The target is the tail assembly chaperone of Bifidobacterium pullorum.

Target sequence: MTAKNKKTDNVTETLDDIKTRIEVLHDLPDLTPPNRLNVRQSGETAVTYEMVREAFTQMQEDKDSDLTVTAAVSYINEKMDAWMRLVAVDEAKYDEWAQGREPFELAGAFIALIGFYKGELGKSRRSAKPTPAAESN

Starting nanobody binder, numbered sequentially along the chain: QVQLQESGGGLVQAGGSLRLSCVASGRASGFSLDVWFRQAPGKERKFVAAINDKVISYAESVKGRFTISRDNAKNTVHLQMNSLKPEDTAVYYCHSLDLDDFEQYWGKGTQVTVSS

The predicted pose of the binder on its target:
């Protein structure tokens, strides 16, 4: 296993950074980047994030069934699959990439992706601070 | 920064036991799905066991022999491995899906070798 964990504090992460550090995502086909999402895609990103978060909460509430962990992972992967189809540039390439993957490992990669996209929603396409440094050019 | 560190691997004879531990550091939350995977040389990584709080799932090949547990006070997940067989030989990885920061984390792995 050569997967790298997320670095903290000193580096703003990009989509390419996530795809590089998470082994499952190394060959993931192109997605619409967060700053290029249309209104529907942005809305579905927020909704999907909340559905995934709620599934984990419900998993903790049903503590007596080993099927609950598997069912929660399956539900998460189903919702993430729908979201991936909405944001993938080429849905057929996504289908091919997704085929046959281990569900628990896939869920981990999906969690990191939706978390990243959710965190990027609402950010300015440029720095919120004025950029006076361009004067030196 | 969450970091996961496995320990407890080693060489053991068939029929023996080992206890693996995975300590999470840099995390304030215990809201996670924690998973053990294993990877034998030349093979795909495979699911072994998962735990969220007290809700547990096992791969069929380890049911009745392996027990996953979590010590929330120490932020540690354990895998008790009994009745070990040569086919259990693999690098064992801990993996955590953290629901507070929506991130996944991996340990670097610990080698388990079961001799016949």
């Amino acid at each position: 296993m050569t997967a790298k964990n997320k670095k903290t504090d000193n580096v703003t992460e990009t989509l390419d950074d996530i795809k590089t550090r998470i082994e499952v995502l190394h060959d993931l086909p192109d997605l619409t980047p967060p700053n290029r999402l249309n209104v529907r895609q942005s809305g579905e990103t927020a909704v999907t994030y909340e559905m995934v978060r709620e599934a984990f909460t419900q998993m903790q509430e049903d503590k007596d069934s080993d099927l609950t962990v598997t069912a929660a992972v399956s539900y998460i992967n189903e919702k993430m699959d729908a979201w991936m189809r909405l944001v993938a540039v080429d849905e057929a390439k996504y289908d091919e990439w997704a085929q046959g993957r281990e569900p628990f490992e896939l869920a981990g990669a999906f969690i990191a992706l939706i978390g990243f996209y959710k965190g990027e929603l609402g950010k300015s396409r440029r720095s919120a601070k004025p950029t006076p440094a361009a004067e030196s050019n | 920064q969450v970091q996961l560190q496995e320990s407890g691997g080693g060489l053991v004879q068939a029929g023996g036991s080992l206890r693996l531990s995975c300590v999470a550091s840099g995390r304030a939350s215990g809201f996670s799905l924690d998973v053990w995977f294993r990877q034998a040389p030349g093979k795909e990584r495979k699911f072994v066991a998962a735990i969220n709080d007290k809700v547990i799932s096992y791969a069929e090949s380890v049911k009745g022999r392996f027990t996953i547990s979590r010590d929330n006070a120490k932020n540690t997940v354990h895998l008790q491995m009994n009745s070990l067989k040569p086919e259990d030989t693999a690098v064992y990885y801990c993996h955590s899906l953290d629901l507070d920061d929506f991130e996944q984390y991996w340990g670097k792995g610990t080698q388990v070798t079961v001799s016949s």

All structures and binding effects here are computed estimates that only experiments could confirm.

Does changing the binder's Ser57 to Pro, in CDR2, improve binding?

Prediction: No, it is a large regression from the starting design. Ser57 rests against target Val69, while the variant has no reliable pose. Proline lacks a backbone NH and may distort this stretch.

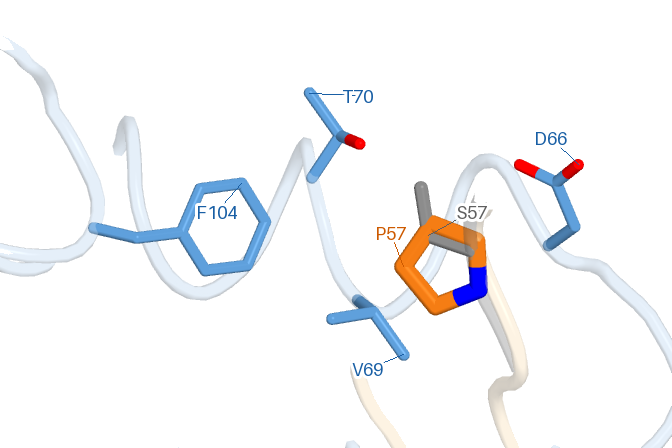
Ser57 to Pro, overlaid on the earlier pose near target Val69 and Thr70, with the old side chain gray, the new one orange and target residues blue. Throughout, dashed lines are the polar contacts of just the one model drawn; some don't hold up in repeat predictions, and the text doesn't count them.

Is the interaction likely to be reinforced by Phe31 to Trp in CDR1, with Val55 to Asp and Ile56 to Pro in CDR2?

Prediction: No, it is likely much undermined. Trp31 keeps target Gln60 but loses target Phe56. Charged Asp55 gives up most of valine's packing on target Thr68 and Val69, Pro56 makes no lasting contact, and the binder shifts.

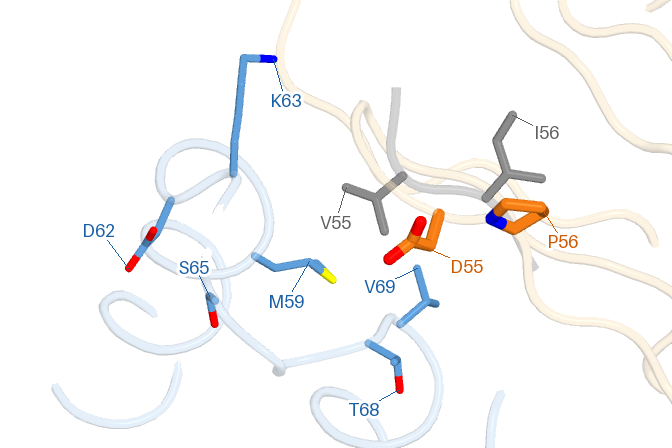
Val55 to Asp and Ile56 to Pro near target Thr68 and Val69.

Does Leu99 to Phe, in CDR3, hurt or help binding?

Prediction: It helps, and this design becomes the current lead. Leucine reaches only target Phe56, whereas phenylalanine also meets Ile76 and Ile111. The larger ring probably fills this hydrophobic pocket better.

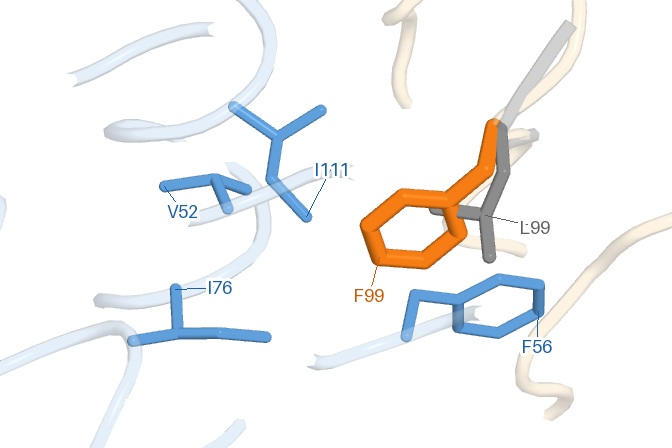
Leu99 to Phe among target Phe56, Ile76 and Ile111.

Do Asp53 to Gly and Ser57 to Gln in CDR2, with Glu103 to Asn in CDR3, improve binding, or are they a liability?

Prediction: They are a serious liability. Position 53 remains marginal, but Gln57 loses the hydrogen bond serine makes to target Thr70 in the current lead. Uncharged Asn103 trades a salt bridge with target Arg21 for a hydrogen bond. Either loss could contribute.

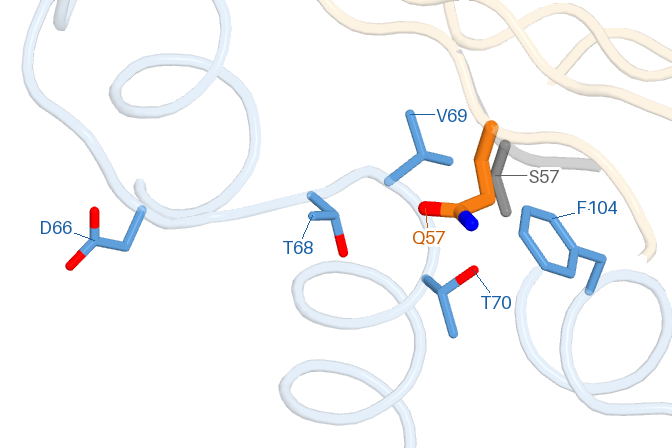
Ser57 to Gln beside target Val69 and Thr70.

Do Asp53 to Asn, Phe99 to Trp and, also in CDR3, Gln104 to Tyr reduce affinity?

Prediction: Yes, sharply, and no dependable pose emerges. Tryptophan may overfill the pocket at target Ile76 and Ile111, or tyrosine may crowd glutamine's place against target Ile22 and Gly108.

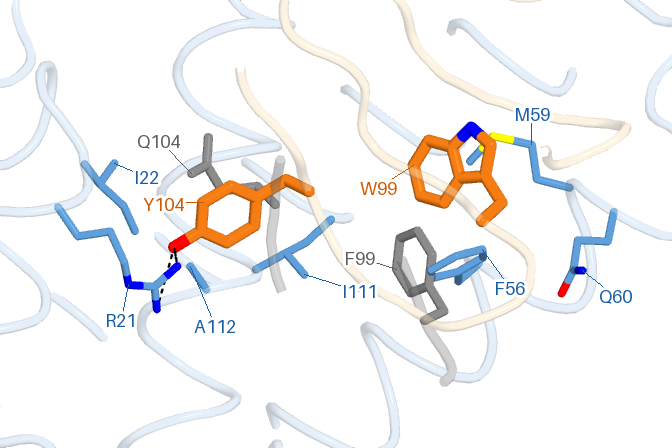
Gln104 to Tyr and Phe99 to Trp near target Ile22, Phe56 and Ile111.

Does the variant with Ala50 to Leu in CDR2, Glu103 to Asp and Gln104 to Asn represent an improvement?

Prediction: No, a large regression, with the pose uncertain. Ala50 lies against target Phe104, where leucine may not fit, but the shortened side chains at 103 and 104 prevent assigning blame.

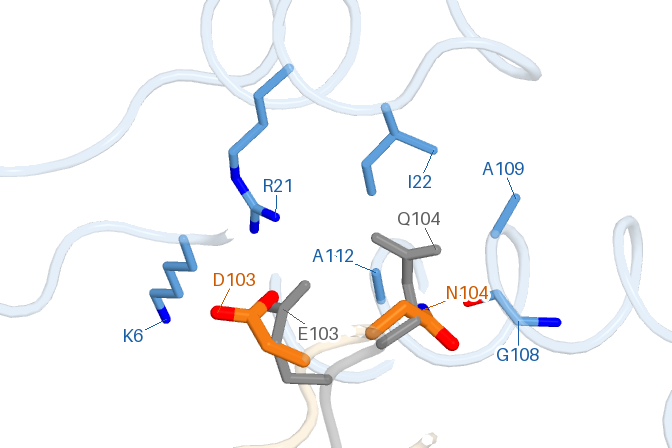
Glu103 to Asp and Gln104 to Asn, overlaid on the earlier pose near target Arg21 and Ile22.

Are Phe31 to Asn and Asp53 to Gly likely to reinforce the interaction?

Prediction: No, they likely undermine it. Asn31 hydrogen-bonds to target Gln60, but both it and the binder's Asn52 lose contact with target Phe56. Gly53 gives up aspartate's faint touch on Gln60.

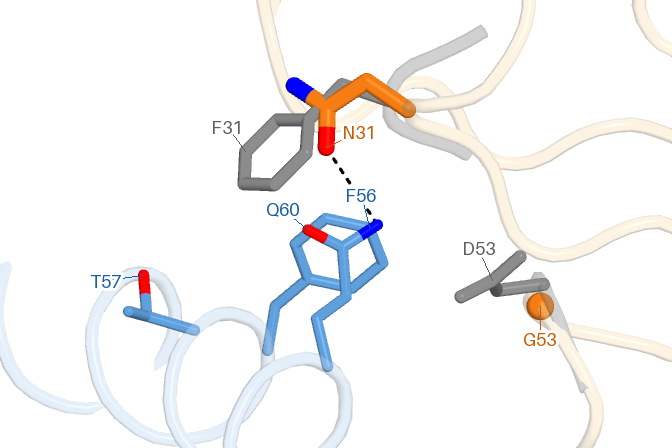
Phe31 to Asn and Asp53 to Gly near target Phe56 and Gln60.

Does Phe99 to Tyr hurt or help binding?

Prediction: It hurts greatly. The ring keeps target Phe56 but leaves Ile76 and Ile111, hydrogen-bonding to target Thr57 as the binder shifts. The added hydroxyl seems poorly suited to the nonpolar pocket.

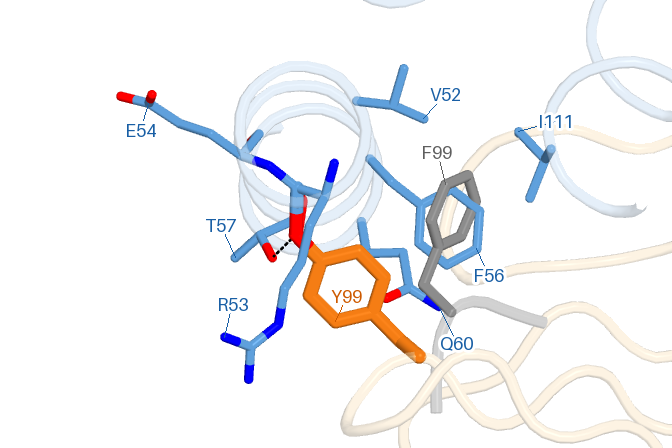
Phe99 to Tyr near target Phe56, Thr57 and Ile111.

Do the CDR3 substitutions Leu97 to Asn and Glu103 to Trp improve binding, or are they a liability?

Prediction: They are a major liability. Leucine covers target Ala107, Gly108 and Ile111, while polar asparagine only grazes Gly108. Trp103 leans on target Lys7 and Arg21 but cannot form the salt bridge.

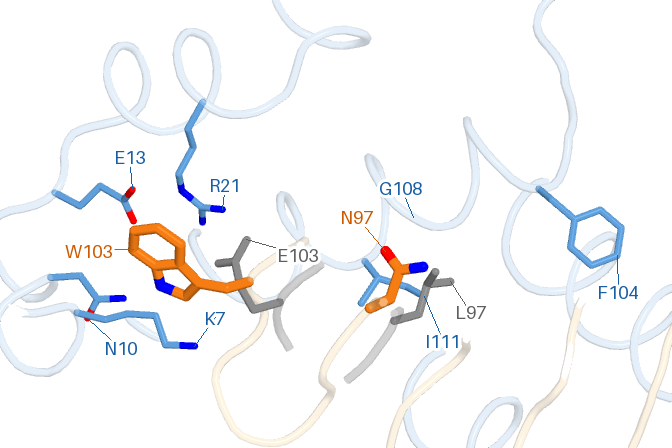
Glu103 to Trp and Leu97 to Asn near target Arg21, Gly108 and Ile111.

Does Phe31 to Asn alone reduce affinity?

Prediction: No, it stays about the same, and the current lead is kept. Asparagine still touches target Phe56 and hydrogen-bonds to Gln60, perhaps offsetting the lost ring. The earlier paired setback therefore seems to involve Gly53.

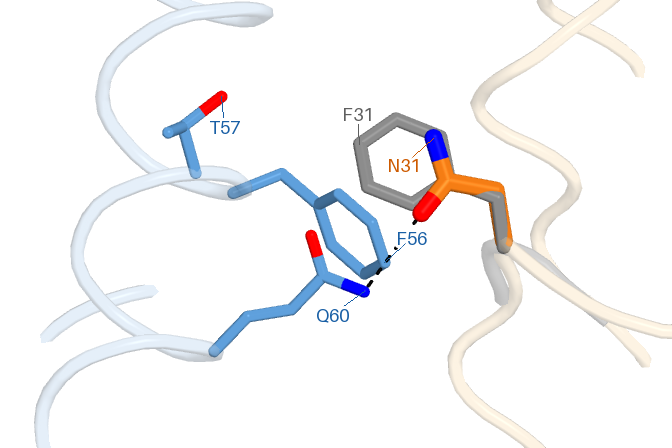
Phe31 to Asn beside target Phe56 and Gln60.

Does Tyr105 to Gln, in CDR3, represent an improvement?

Prediction: No, a large regression without a trustworthy pose. Tyrosine's modest contact with target Asn5 hardly explains this; the ring may support the binder's own loop.

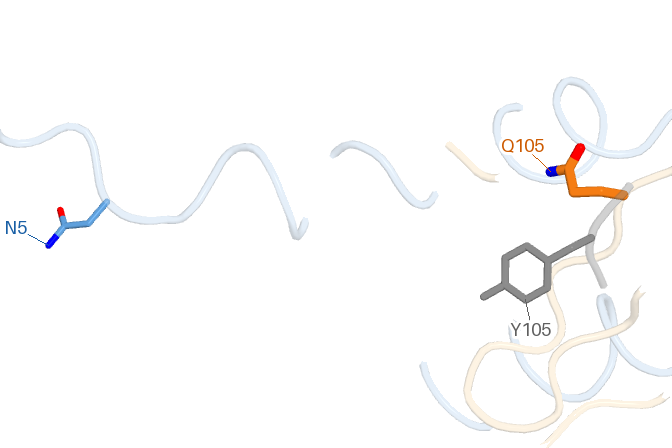
Tyr105 to Gln beside target Asn5.

Is the interaction likely to be reinforced by Phe31 to Leu, Tyr58 to Gly in CDR2 and Phe102 to Ile in CDR3?

Prediction: No, it is likely severely undermined. Leu31 loses target Phe56. Ile102 keeps target Tyr49, Ile111 and Gly115 but loses Val52, Arg53 and Ile114. Neither residue at 58 holds the target, though glycine could loosen the fold.

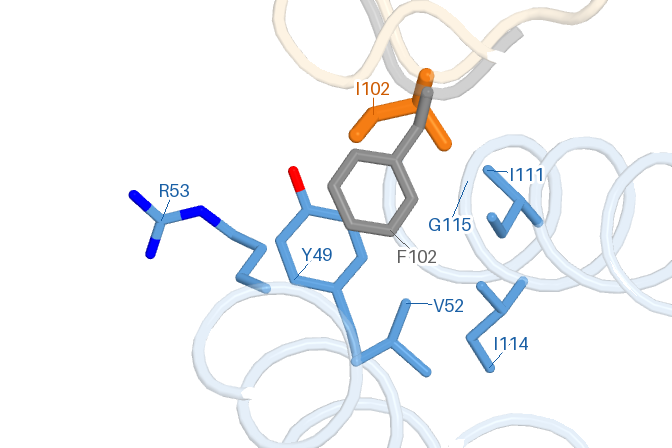
Phe102 to Ile among target Tyr49, Arg53 and Ile111.

Do Ser57 to Asp and Glu103 to Asp hurt or help binding?

Prediction: They help, and both enter the current lead. Asp57 keeps the hydrogen bond to target Thr70 and adds bonds to the backbone of Val69 and Thr70, as carboxylates often do at the start of a helix. Asp103 loses target Lys6 but preserves the Arg21 salt bridge. The substitutions are not tested separately.

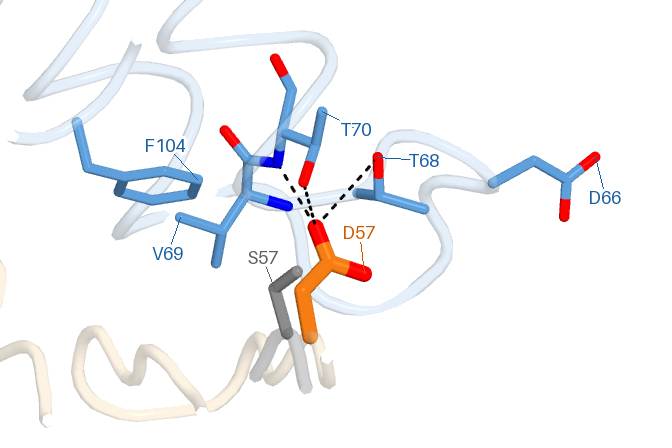
Ser57 to Asp beside target Thr68, Val69 and Thr70.

Do Asn52 to Ala and Val55 to Lys in CDR2, with Phe102 to Met, improve binding, or are they a liability?

Prediction: They improve binding and join the current lead. Ala52 packs against target Phe56 as well as Met59. Lys55 leaves target Thr68 and Val69 to lie along Met59 and hydrogen-bond to the backbone of Ser65 and Leu67. Met102 retains only target Tyr49 and Arg53, so gains elsewhere may outweigh lost packing there.

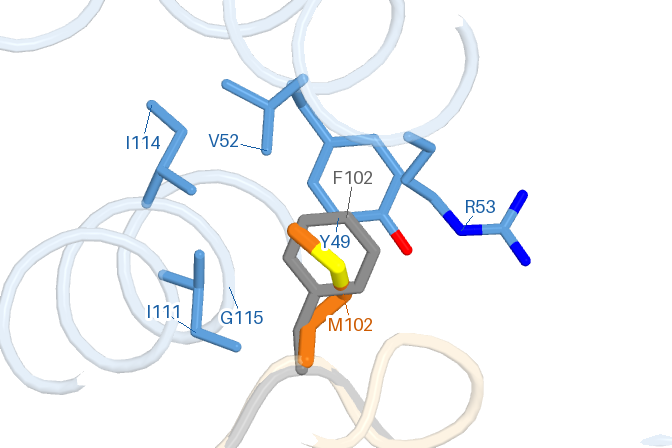
Phe102 to Met near target Tyr49 and Arg53.

Do Phe31 to Thr, Phe99 to Tyr and Gln104 to Leu reduce affinity?

Prediction: Yes, they reduce it. Thr31 loses target Phe56 and Thr57, and Tyr99 again abandons target Ile76 and Ile111, echoing its effect alone. Leu104 keeps glutamine's contacts with target Ile22 and Gly108.

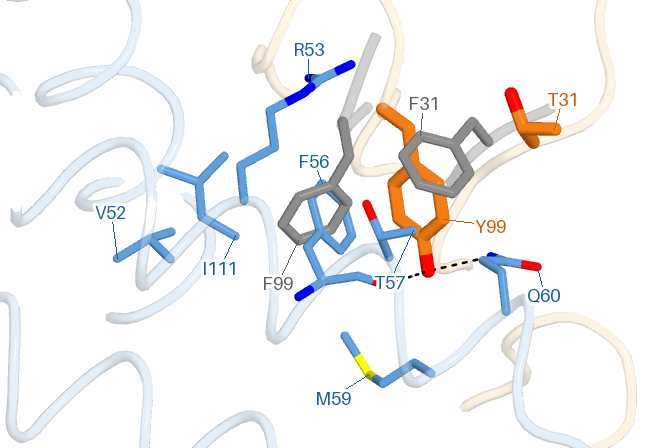
Phe99 to Tyr and Phe31 to Thr near target Phe56, Gln60 and Ile111.

Does the variant with Asp53 to Gly, Asp57 to Glu and Gln104 to Ala represent an improvement?

Prediction: No, binding is about the same, so the current lead stands. Gly53 loosens contact with target Gln60, and Glu57 keeps its bond to target Thr70 but loses the backbone bonds. Ala104 leaves target Ile22 yet gains a backbone hydrogen bond to Arg21, possibly compensating.

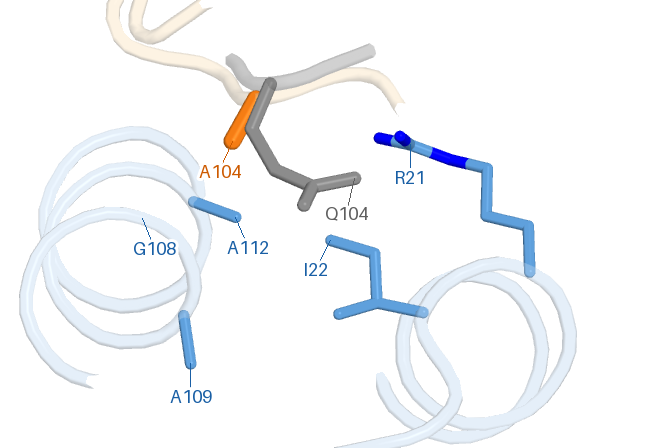
Gln104 to Ala near target Arg21, Ile22 and Gly108.

The best design, predicted to bind far better than the start, carries Asn52 to Ala, Val55 to Lys, Ser57 to Asp, Leu99 to Phe, Phe102 to Met and Glu103 to Asp.

Final sequence: QVQLQESGGGLVQAGGSLRLSCVASGRASGFSLDVWFRQAPGKERKFVAAIADKKIDYAESVKGRFTISRDNAKNTVHLQMNSLKPEDTAVYYCHSLDFDDMDQYWGKGTQVTVSS

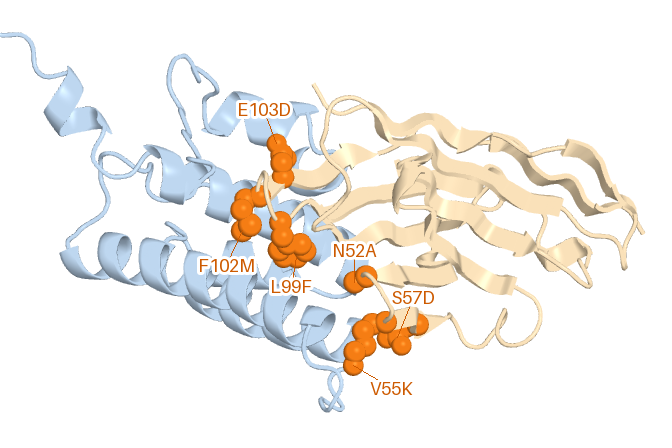
The final complex, with the target pale blue, the binder pale orange and substituted side chains as orange spheres.

For this target, the predictions favor a hydrophobic core: binder Phe99 against target Phe56, Ile76 and Ile111, Leu97 beside it, and Phe37, Phe47 and small Ala50 around target Phe104. At the edges, they favor an acid at binder position 57 for target Thr70, another at 103 for target Arg21, and the unchanged binder Arg45 paired with target Glu23 and Glu105. Ala52, Lys55 and Met102 are supported only as a group, and position 31 tolerates asparagine.

The predictions argue most clearly against proline at 57, tyrosine at 99 and glutamine at 105. Tryptophan at 99, asparagine at 97 and loss of the charge at 103 also look risky, though each appears only alongside other substitutions.